# Substitutions in a nanobody designed against a *Fretibacterium* protein

The target was the putative Se/S carrier protein-like domain-containing protein from *Fretibacterium*.

Target sequence: MSESTGARHYVLFPDVKNAQSLYELMKAAGVRCTFAPTPREADRCCGLAVLYQDAGERGRIERMAAENGVQVLRFFDGATGDPDRMKFC

Starting nanobody, numbered sequentially like the target: QVQLQESGGGLVQPGGSLRLSCAASGDRFEKYIMGWYRQAPGHQRELVAVKHFKVMKFYTESVKGRFTISRDNARKMVYLQMNSLKPEDTAVYYCNAEYDMDGGGGPIFEDYWGQGTQVTVSS

Co-folded model of the target and the binder:
Amino acid sequence: MSESTGARHYVLFPDVKNAQSLYELMKAAGVRCTFAPTPREADRCCGLAVLYQDAGERGRIERMAAENGVQVLRFFDGATGDPDRMKFC
Amino acid sequence: QVQLQESGGGLVQPGGSLRLSCAASGDRFEKYIMGWYRQAPGHQRELVAVKHFKVMKFYTESVKGRFTISRDNARKMVYLQMNSLKPEDTAVYYCNAEYDMDGGGGPIFEDYWGQGTQVTVSS
């Protein structure tokens, strides 16, 4: 976890199928991640996101998505690790 | 550690209904993201539904409006109500538990799987 801010790192998707596809690639590659609801401040529509632990993995995740034809809406870094401050759809 | 046991699968006619149950054992059940997956022979395992402990449910498009995931934290149970079943819903259904990095401050790549329960929708 980040020691300073506790920022949360999300990958946002147009649908559940793309979220699952990238999630499985990330898990197979050893990237620490889990499914999560999309934070309200991050997306114009509610959906399933993938939360990943290590900010340094972003480039690797982008390459996985591109190389495997997975559609990603965008990457989003949310505030704080405190769940009570996060709002979800 | 968490152990998961699915039940409720079976043979059903198209248009019918089944309710799958997943009994969990172990501590901190309320901190886990619970999900249902399915796998038909020759296909990759597909996410069906996900239930966050504090937030909304998510469904893959092919089951939206027909399937409902729910959980009972007191009994450590997760359910999948499957209505309007179609032959393409035929698969082994697996219960999954994954520790929520968001909900409890804990690390972790702890994900757990049940043994699966067969659902067959005969045409």

None of these binders was made or tested, and all structures and binding effects were computed.

## Trial 1: H52N

The binder carrying H52N was predicted to outperform the starting design by a large margin. In CDR2, His52 had rested against target Pro37, whereas the smaller asparagine made no lasting contact. The binder shifted, bringing its Ile33, Leu47 and Met56 against target Phe35, Val16 and Ala36, respectively, while its Glu98 left target Thr34. Removing the ring may have allowed this better seating. H52N was carried forward.

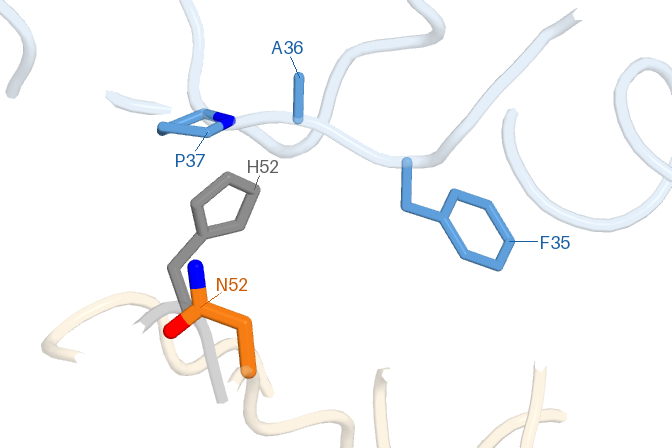
H52N near target Phe35, Ala36 and Pro37, with the old side chain in gray, the new one in orange and target residues in blue. These views use one predicted model apiece and draw its polar contacts as dashes; some don't hold up in repeat predictions, and the text doesn't count them.

## Trial 2: F58L/G106L

F58L/G106L was predicted to be detrimental to binding. Phe58 in CDR2 had covered target Pro37, Cys46, Gly47 and Leu48, but leucine reached only the last two. In CDR3, Leu106 lost the backbone hydrogen bond from Gly106 to target Arg32, and binder Met101 also left that arginine. Either substitution could have been responsible.

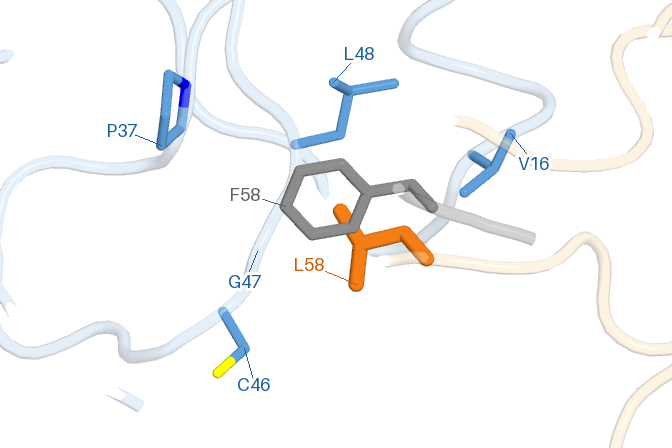
F58L with target Val16, Pro37, Cys46, Gly47 and Leu48.

## Trial 3: F58Y/D100E/D102E

Introducing F58Y/D100E/D102E greatly lowered the predicted affinity, and no reliable binding arrangement emerged. Before the change, binder Asp100 in CDR3 had hydrogen-bonded to target Thr34, and Asp102 had formed a salt bridge with target Arg8. Glutamate preserved each charge but extended its reach, while tyrosine added a hydroxyl to the nonpolar ring at 58. These effects could not be separated.

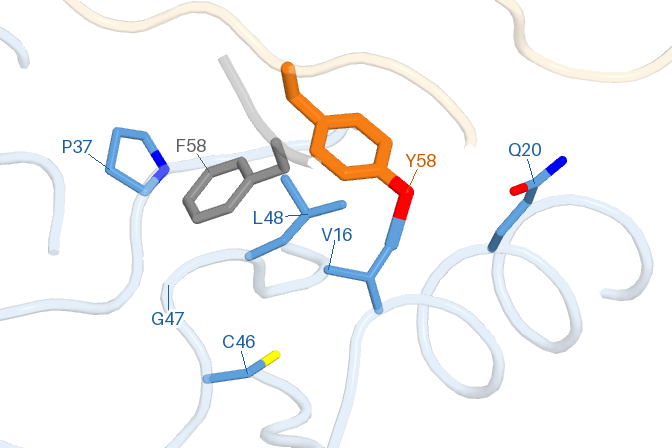
F58Y with target Val16, Gln20, Pro37, Cys46, Gly47 and Leu48.

## Trial 4: G106F

With G106F in place, the binder was predicted to underperform the best design so far. The backbone hydrogen bond to target Arg32 disappeared, and the new aromatic ring found no stable partner to compensate.

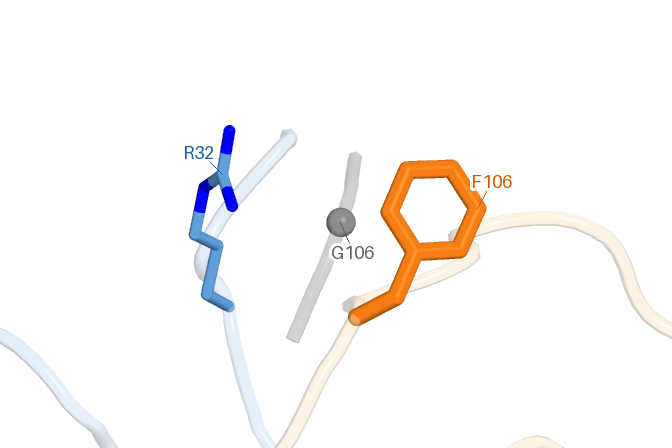
G106F beside target Arg32.

## Trial 5: G106S

G106S was expected to make the binder less potent than the best design so far. Even the small, polar serine lost the bond to target Arg32. This suggested that the contact depended on the backbone freedom of glycine, since bulk alone seemed an unlikely explanation.

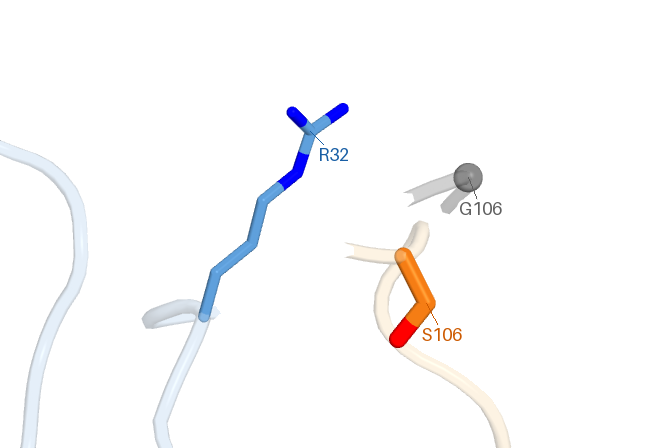
G106S beside target Arg32.

## Trial 6: F58Y/E98K/Y99H

The binder carrying F58Y/E98K/Y99H fell far short of the best design so far in predicted binding and could not be placed with confidence. In CDR3, Glu98 had hydrogen-bonded to target Tyr23, while Tyr99 had only grazed target Thr34. Lysine at 98 might have been repelled by the nearby target Lys27, but the other two substitutions were also candidates.

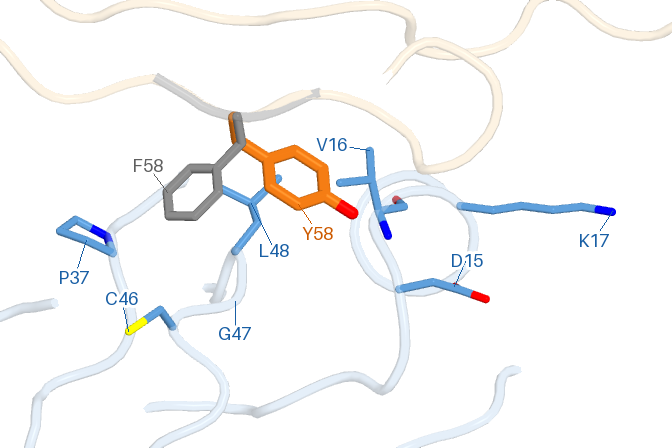
F58Y, with the variant laid onto the earlier design's pose, near target Val16, Pro37, Cys46, Gly47 and Leu48.

## Trial 7: M56F/G106V

M56F/G106V was predicted to be beneficial for binding. In CDR2, Phe56 kept the contacts of methionine with target Ala36 and Pro37 and added Leu48, a nonpolar patch suited to a broad ring. Val106 gave up the bond to target Arg32; binder Met101 also left Arg32, and Leu47 left target Val16 and Gln20. Given the earlier results at 106, Phe56 was the likelier source of the gain, although it was never tried alone. Both substitutions were carried forward.

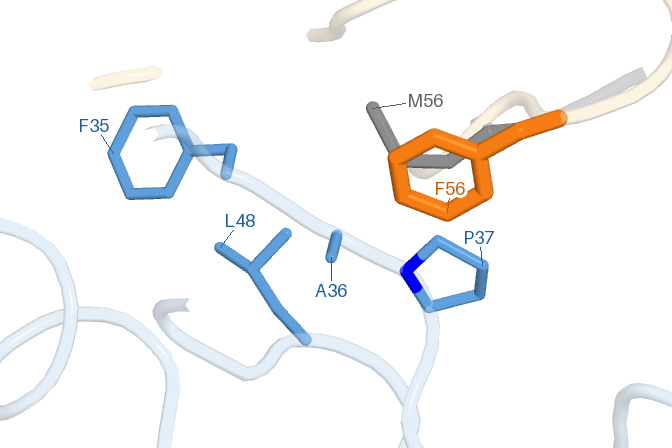
M56F with target Phe35, Ala36, Pro37 and Leu48.

## Trial 8: Y99R/P107L

Introducing Y99R/P107L into CDR3 lowered the predicted affinity. Arg99, like the tyrosine, only brushed target Thr34. Leu107 retained the packing of proline against target Arg32 and added a backbone hydrogen bond to it, along with a contact to target Gln53. Elsewhere, binder Val55 reached target Phe88, while Met101 lost target Tyr52. These mostly added contacts did not explain the decline.

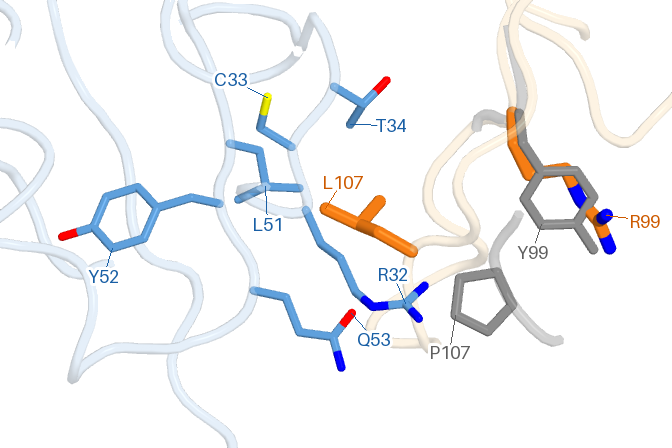
P107L and Y99R, with the old binder laid onto the new pose, near target Arg32, Thr34, Tyr52 and Gln53.

## Trial 9: D102S

With D102S in place, the binder was predicted to bind less well than the best design so far. Serine stayed against target Pro83, but the salt bridge to target Arg8 gave way to a backbone hydrogen bond. A new salt bridge between framework Arg45 and target Glu24 apparently did not compensate, suggesting that the negative charge at 102 mattered.

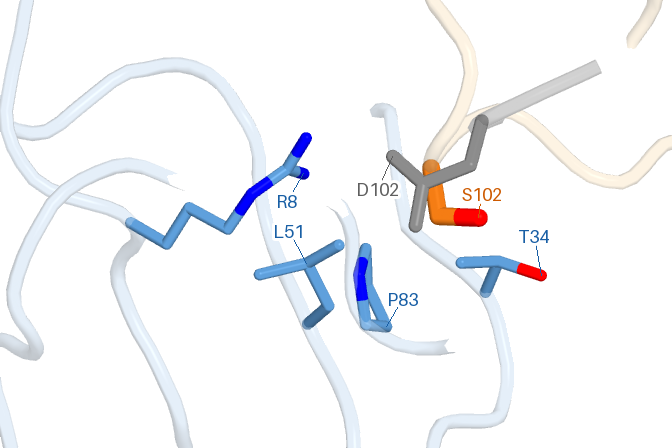
D102S with target Arg8, Thr34, Leu51 and Pro83.

## Trial 10: F109T

F109T was expected to leave the binder about as potent as the best design so far. Phe109 in CDR3 had lain against target Lys27 and Arg32, whereas threonine made only glancing contact with Lys27 and Gly30. The ring therefore seemed to contribute little in this design. Phenylalanine was retained.

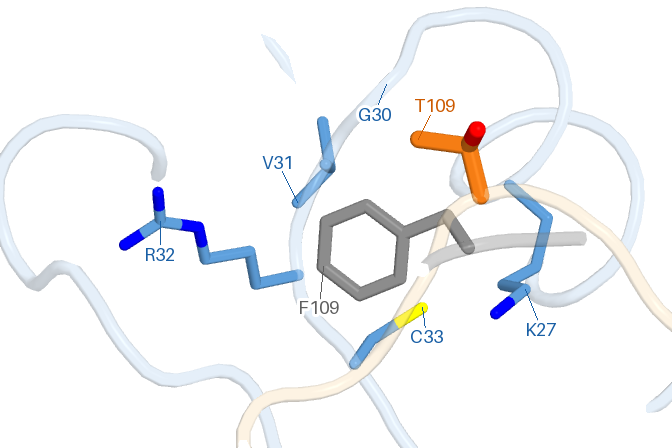
F109T with target Lys27, Gly30, Val31, Arg32 and Cys33.

## Trial 11: E98L/D100S

The binder carrying E98L/D100S was predicted to bind far more weakly than the best design so far. Leu98 lost the hydrogen bond to target Tyr23 but packed against both Tyr23 and Phe35, and binder Asp111 took over the bond. Ser100 touched target Thr34 as lightly as aspartate had. Binder Pro107 left target Arg32, while Leu47 regained target Val16. These exchanges offered no clear cause for so large a loss.

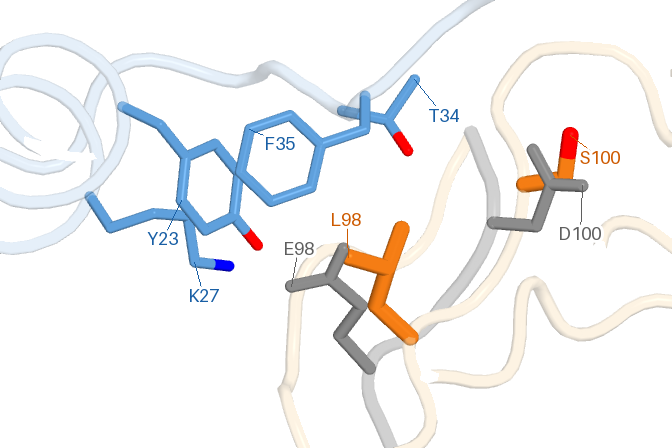
E98L and D100S with target Tyr23, Lys27, Thr34 and Phe35.

## Trial 12: F58Y

On its own, F58Y was predicted to be highly detrimental to binding. Tyrosine met the same target residues as phenylalanine, namely Val16, Gly47 and Leu48, so no lost contact explained the result. Its hydroxyl may have been costly to bury against this nonpolar surface. The same penalty could have contributed in trials 3 and 6.

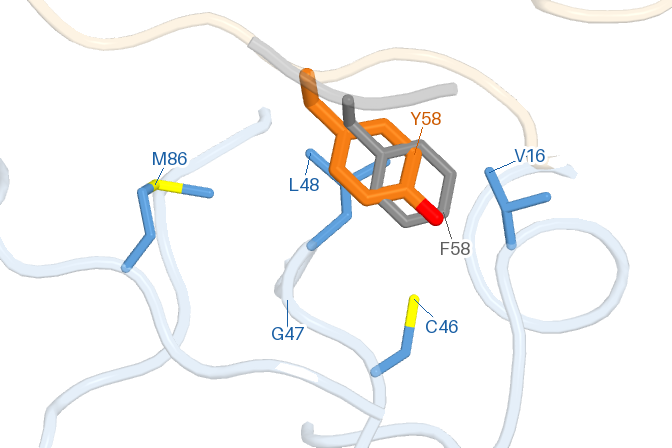
F58Y with target Val16, Cys46, Gly47, Leu48 and Met86.

## Trial 13: F58L

Introducing F58L alone sharply lowered the predicted affinity. Leucine also reached target Val16, Gly47 and Leu48, and binder Leu47 regained target Gln20. Hydrophobicity was apparently insufficient. Taken with the tyrosine result, this suggested that the site favored a flat ring without a polar tip.

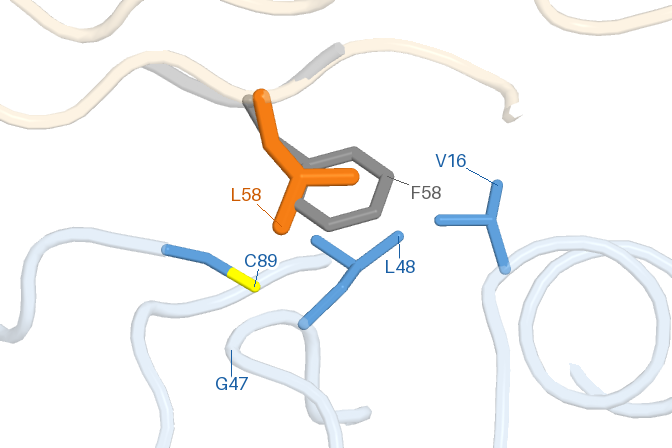
F58L with target Val16, Gly47, Leu48 and Cys89.

## Trial 14: K54L

With K54L in place, the binder was predicted to underperform the best design so far. Lys54 in CDR2 had packed against target Asp84 and formed a salt bridge with it. Leucine could not pair with that charge and made no persistent contact, which probably accounted for the decline.

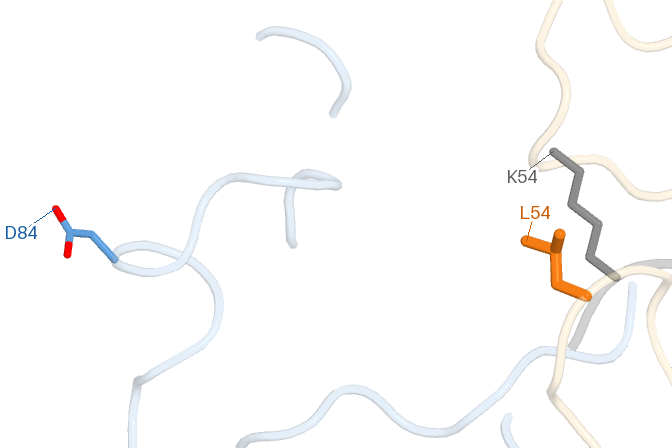
K54L beside target Asp84.

## Trial 15: D100K/F109N

D100K/F109N was expected to make the binder far less potent, and no dependable pose was found. Binder Asp100 had only skimmed target Thr34, while Phe109 had rested on target Lys27 and Arg32. Because threonine had been tolerated at 109, the charge reversal at 100 was the stronger suspect, though it was not isolated.

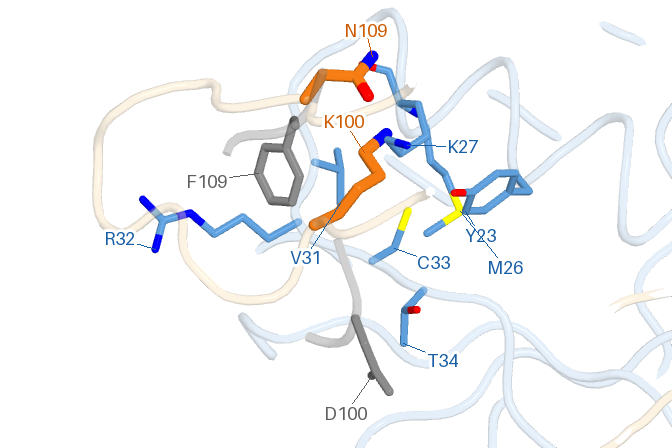
D100K and F109N, with the variant laid onto the earlier design's pose, near target Tyr23, Lys27, Arg32 and Thr34.

## Trial 16: D100Y

The binder carrying D100Y ranked far below the best design so far in predicted binding, again without a reliable pose. The faint contact of Asp100 with target Thr34 could hardly explain this. Tyrosine may have been too large, or aspartate may have helped hold CDR3 in its binding shape.

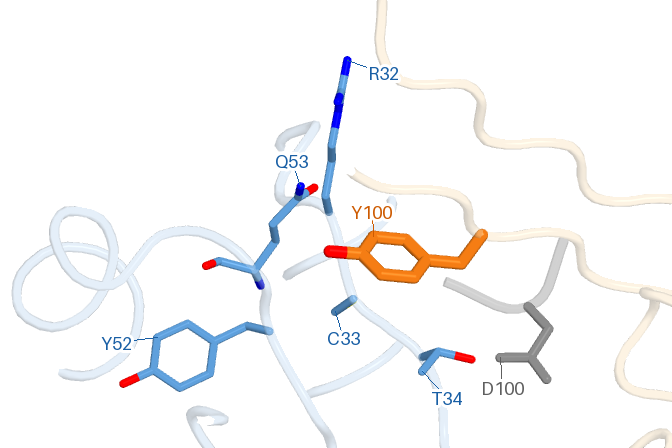
D100Y, with the variant laid onto the earlier design's pose, near target Arg32, Cys33, Thr34, Tyr52 and Gln53.

## Trial 17: I33V/D100S/D102Q

I33V/D100S/D102Q was predicted to harm binding severely. In CDR1, Val33 kept a light contact with target Thr34 but lost Phe35. Ser100 made no stable contact, and neutral Gln102 merely grazed target Arg8, without the salt bridge. The binder shifted and its Met101 left target Cys33, although Leu47 and Glu98 gained contacts with target Gln20 and Thr34, respectively. Removing both aspartates was a plausible cause, but no substitution was isolated.

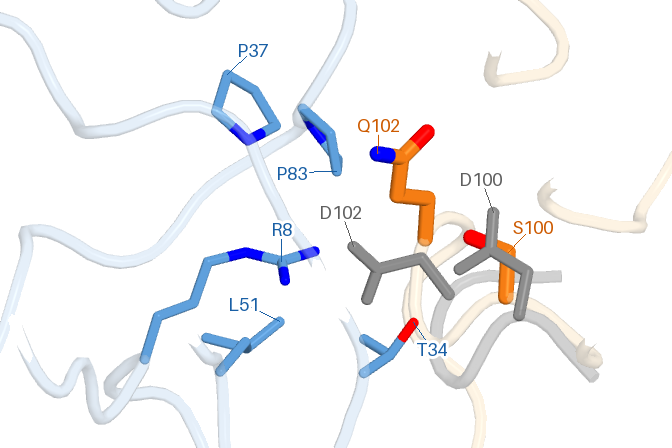
D102Q and D100S with target Arg8, Thr34, Pro37, Leu51 and Pro83.

## Trial 18: K31D/E98L/P107L

Introducing K31D/E98L/P107L raised the predicted affinity. Position 31 in CDR1 made no lasting target contact before or after, and Leu107 touched target Arg32 more lightly than proline had. Leu98 lay against target Tyr23 and Phe35, aromatic partners suited to a nonpolar side chain. Binder Asp111 again supplied the hydrogen bond to Tyr23, and Phe109 gained target Cys33. No substitution could be credited individually, and all three were carried forward.

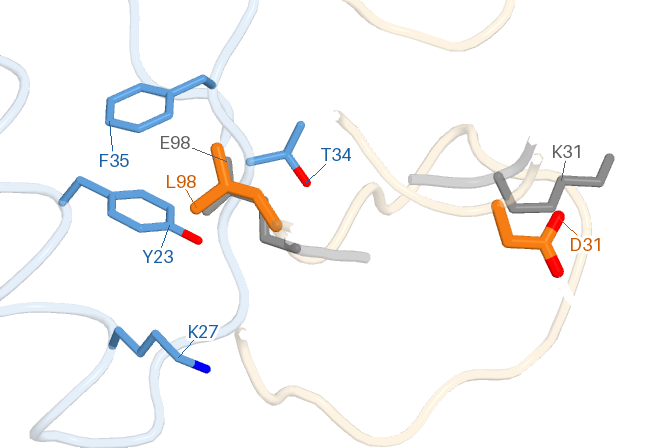
E98L and K31D with target Tyr23, Lys27, Thr34 and Phe35.

## Trial 19: D100S

With D100S in place, the binder was predicted to perform far worse than the best design so far. Serine grazed target Thr34 just as aspartate had, but binder Leu98 lost target Phe35 and gained Thr34, while Phe109 lost target Gly30 and Val31. These changes along the loop suggested that Asp100 organized CDR3, which would fit the poor results of every variant at this position. They also made D100S the likely cause of the loss in trial 11.

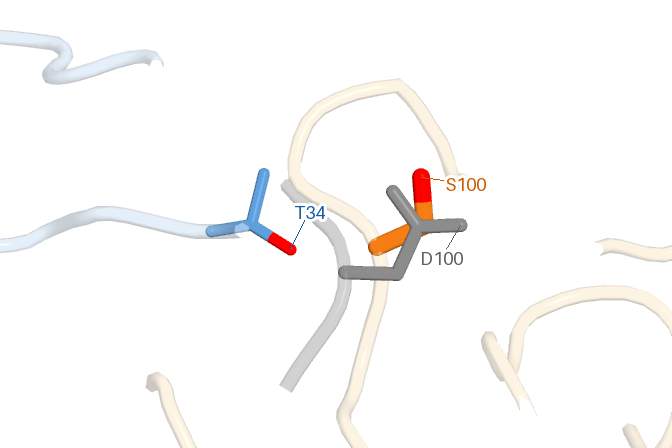
D100S beside target Thr34.

## The final design

The best design overall came from trial 18 and carried K31D/H52N/M56F/E98L/G106V/P107L. It was predicted to bind far better than the starting nanobody, with a confidently modelled interface.

Final sequence: QVQLQESGGGLVQPGGSLRLSCAASGDRFEDYIMGWYRQAPGHQRELVAVKNFKVFKFYTESVKGRFTISRDNARKMVYLQMNSLKPEDTAVYYCNALYDMDGGGVLIFEDYWGQGTQVTVSS

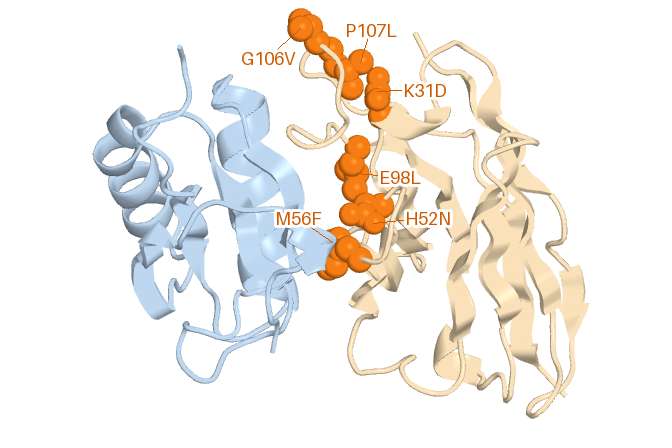
The final complex, with the target in pale blue, the binder in pale orange and side chains that differ from the start as orange spheres.

## What the predictions favored against this target

The predictions favored aromatic CDR2 side chains over the target's nonpolar surface: Phe58 against Val16, Cys46, Gly47 and Leu48, and probably Phe56 against Ala36 and Pro37. Asparagine was strongly preferred to histidine at binder position 52. Two charge pairs also appeared important, binder Lys54 with target Asp84 and binder Asp102 with target Arg8.

In CDR3, the predictions consistently favored Asp100, despite its slight direct contact. The neighboring Tyr99 and Met101 made backbone hydrogen bonds to target Thr34, and Met101 also packed against target Leu51, Tyr52 and Gln53. Leu98 suited target Tyr23 and Phe35, with binder Asp111 pairing with Tyr23 and Lys27, although the separate contributions of these residues remained unknown. Framework Tyr37, Arg45 and Leu47 completed the interface around target Gln20. Position 109 tolerated threonine in an earlier design.

The changes to avoid, on these predictions, were tyrosine or leucine at 58, loss of charge at 54 or 102, and replacement of Asp100. Replacing Gly106 was also unfavorable, except when valine arrived together with Phe56.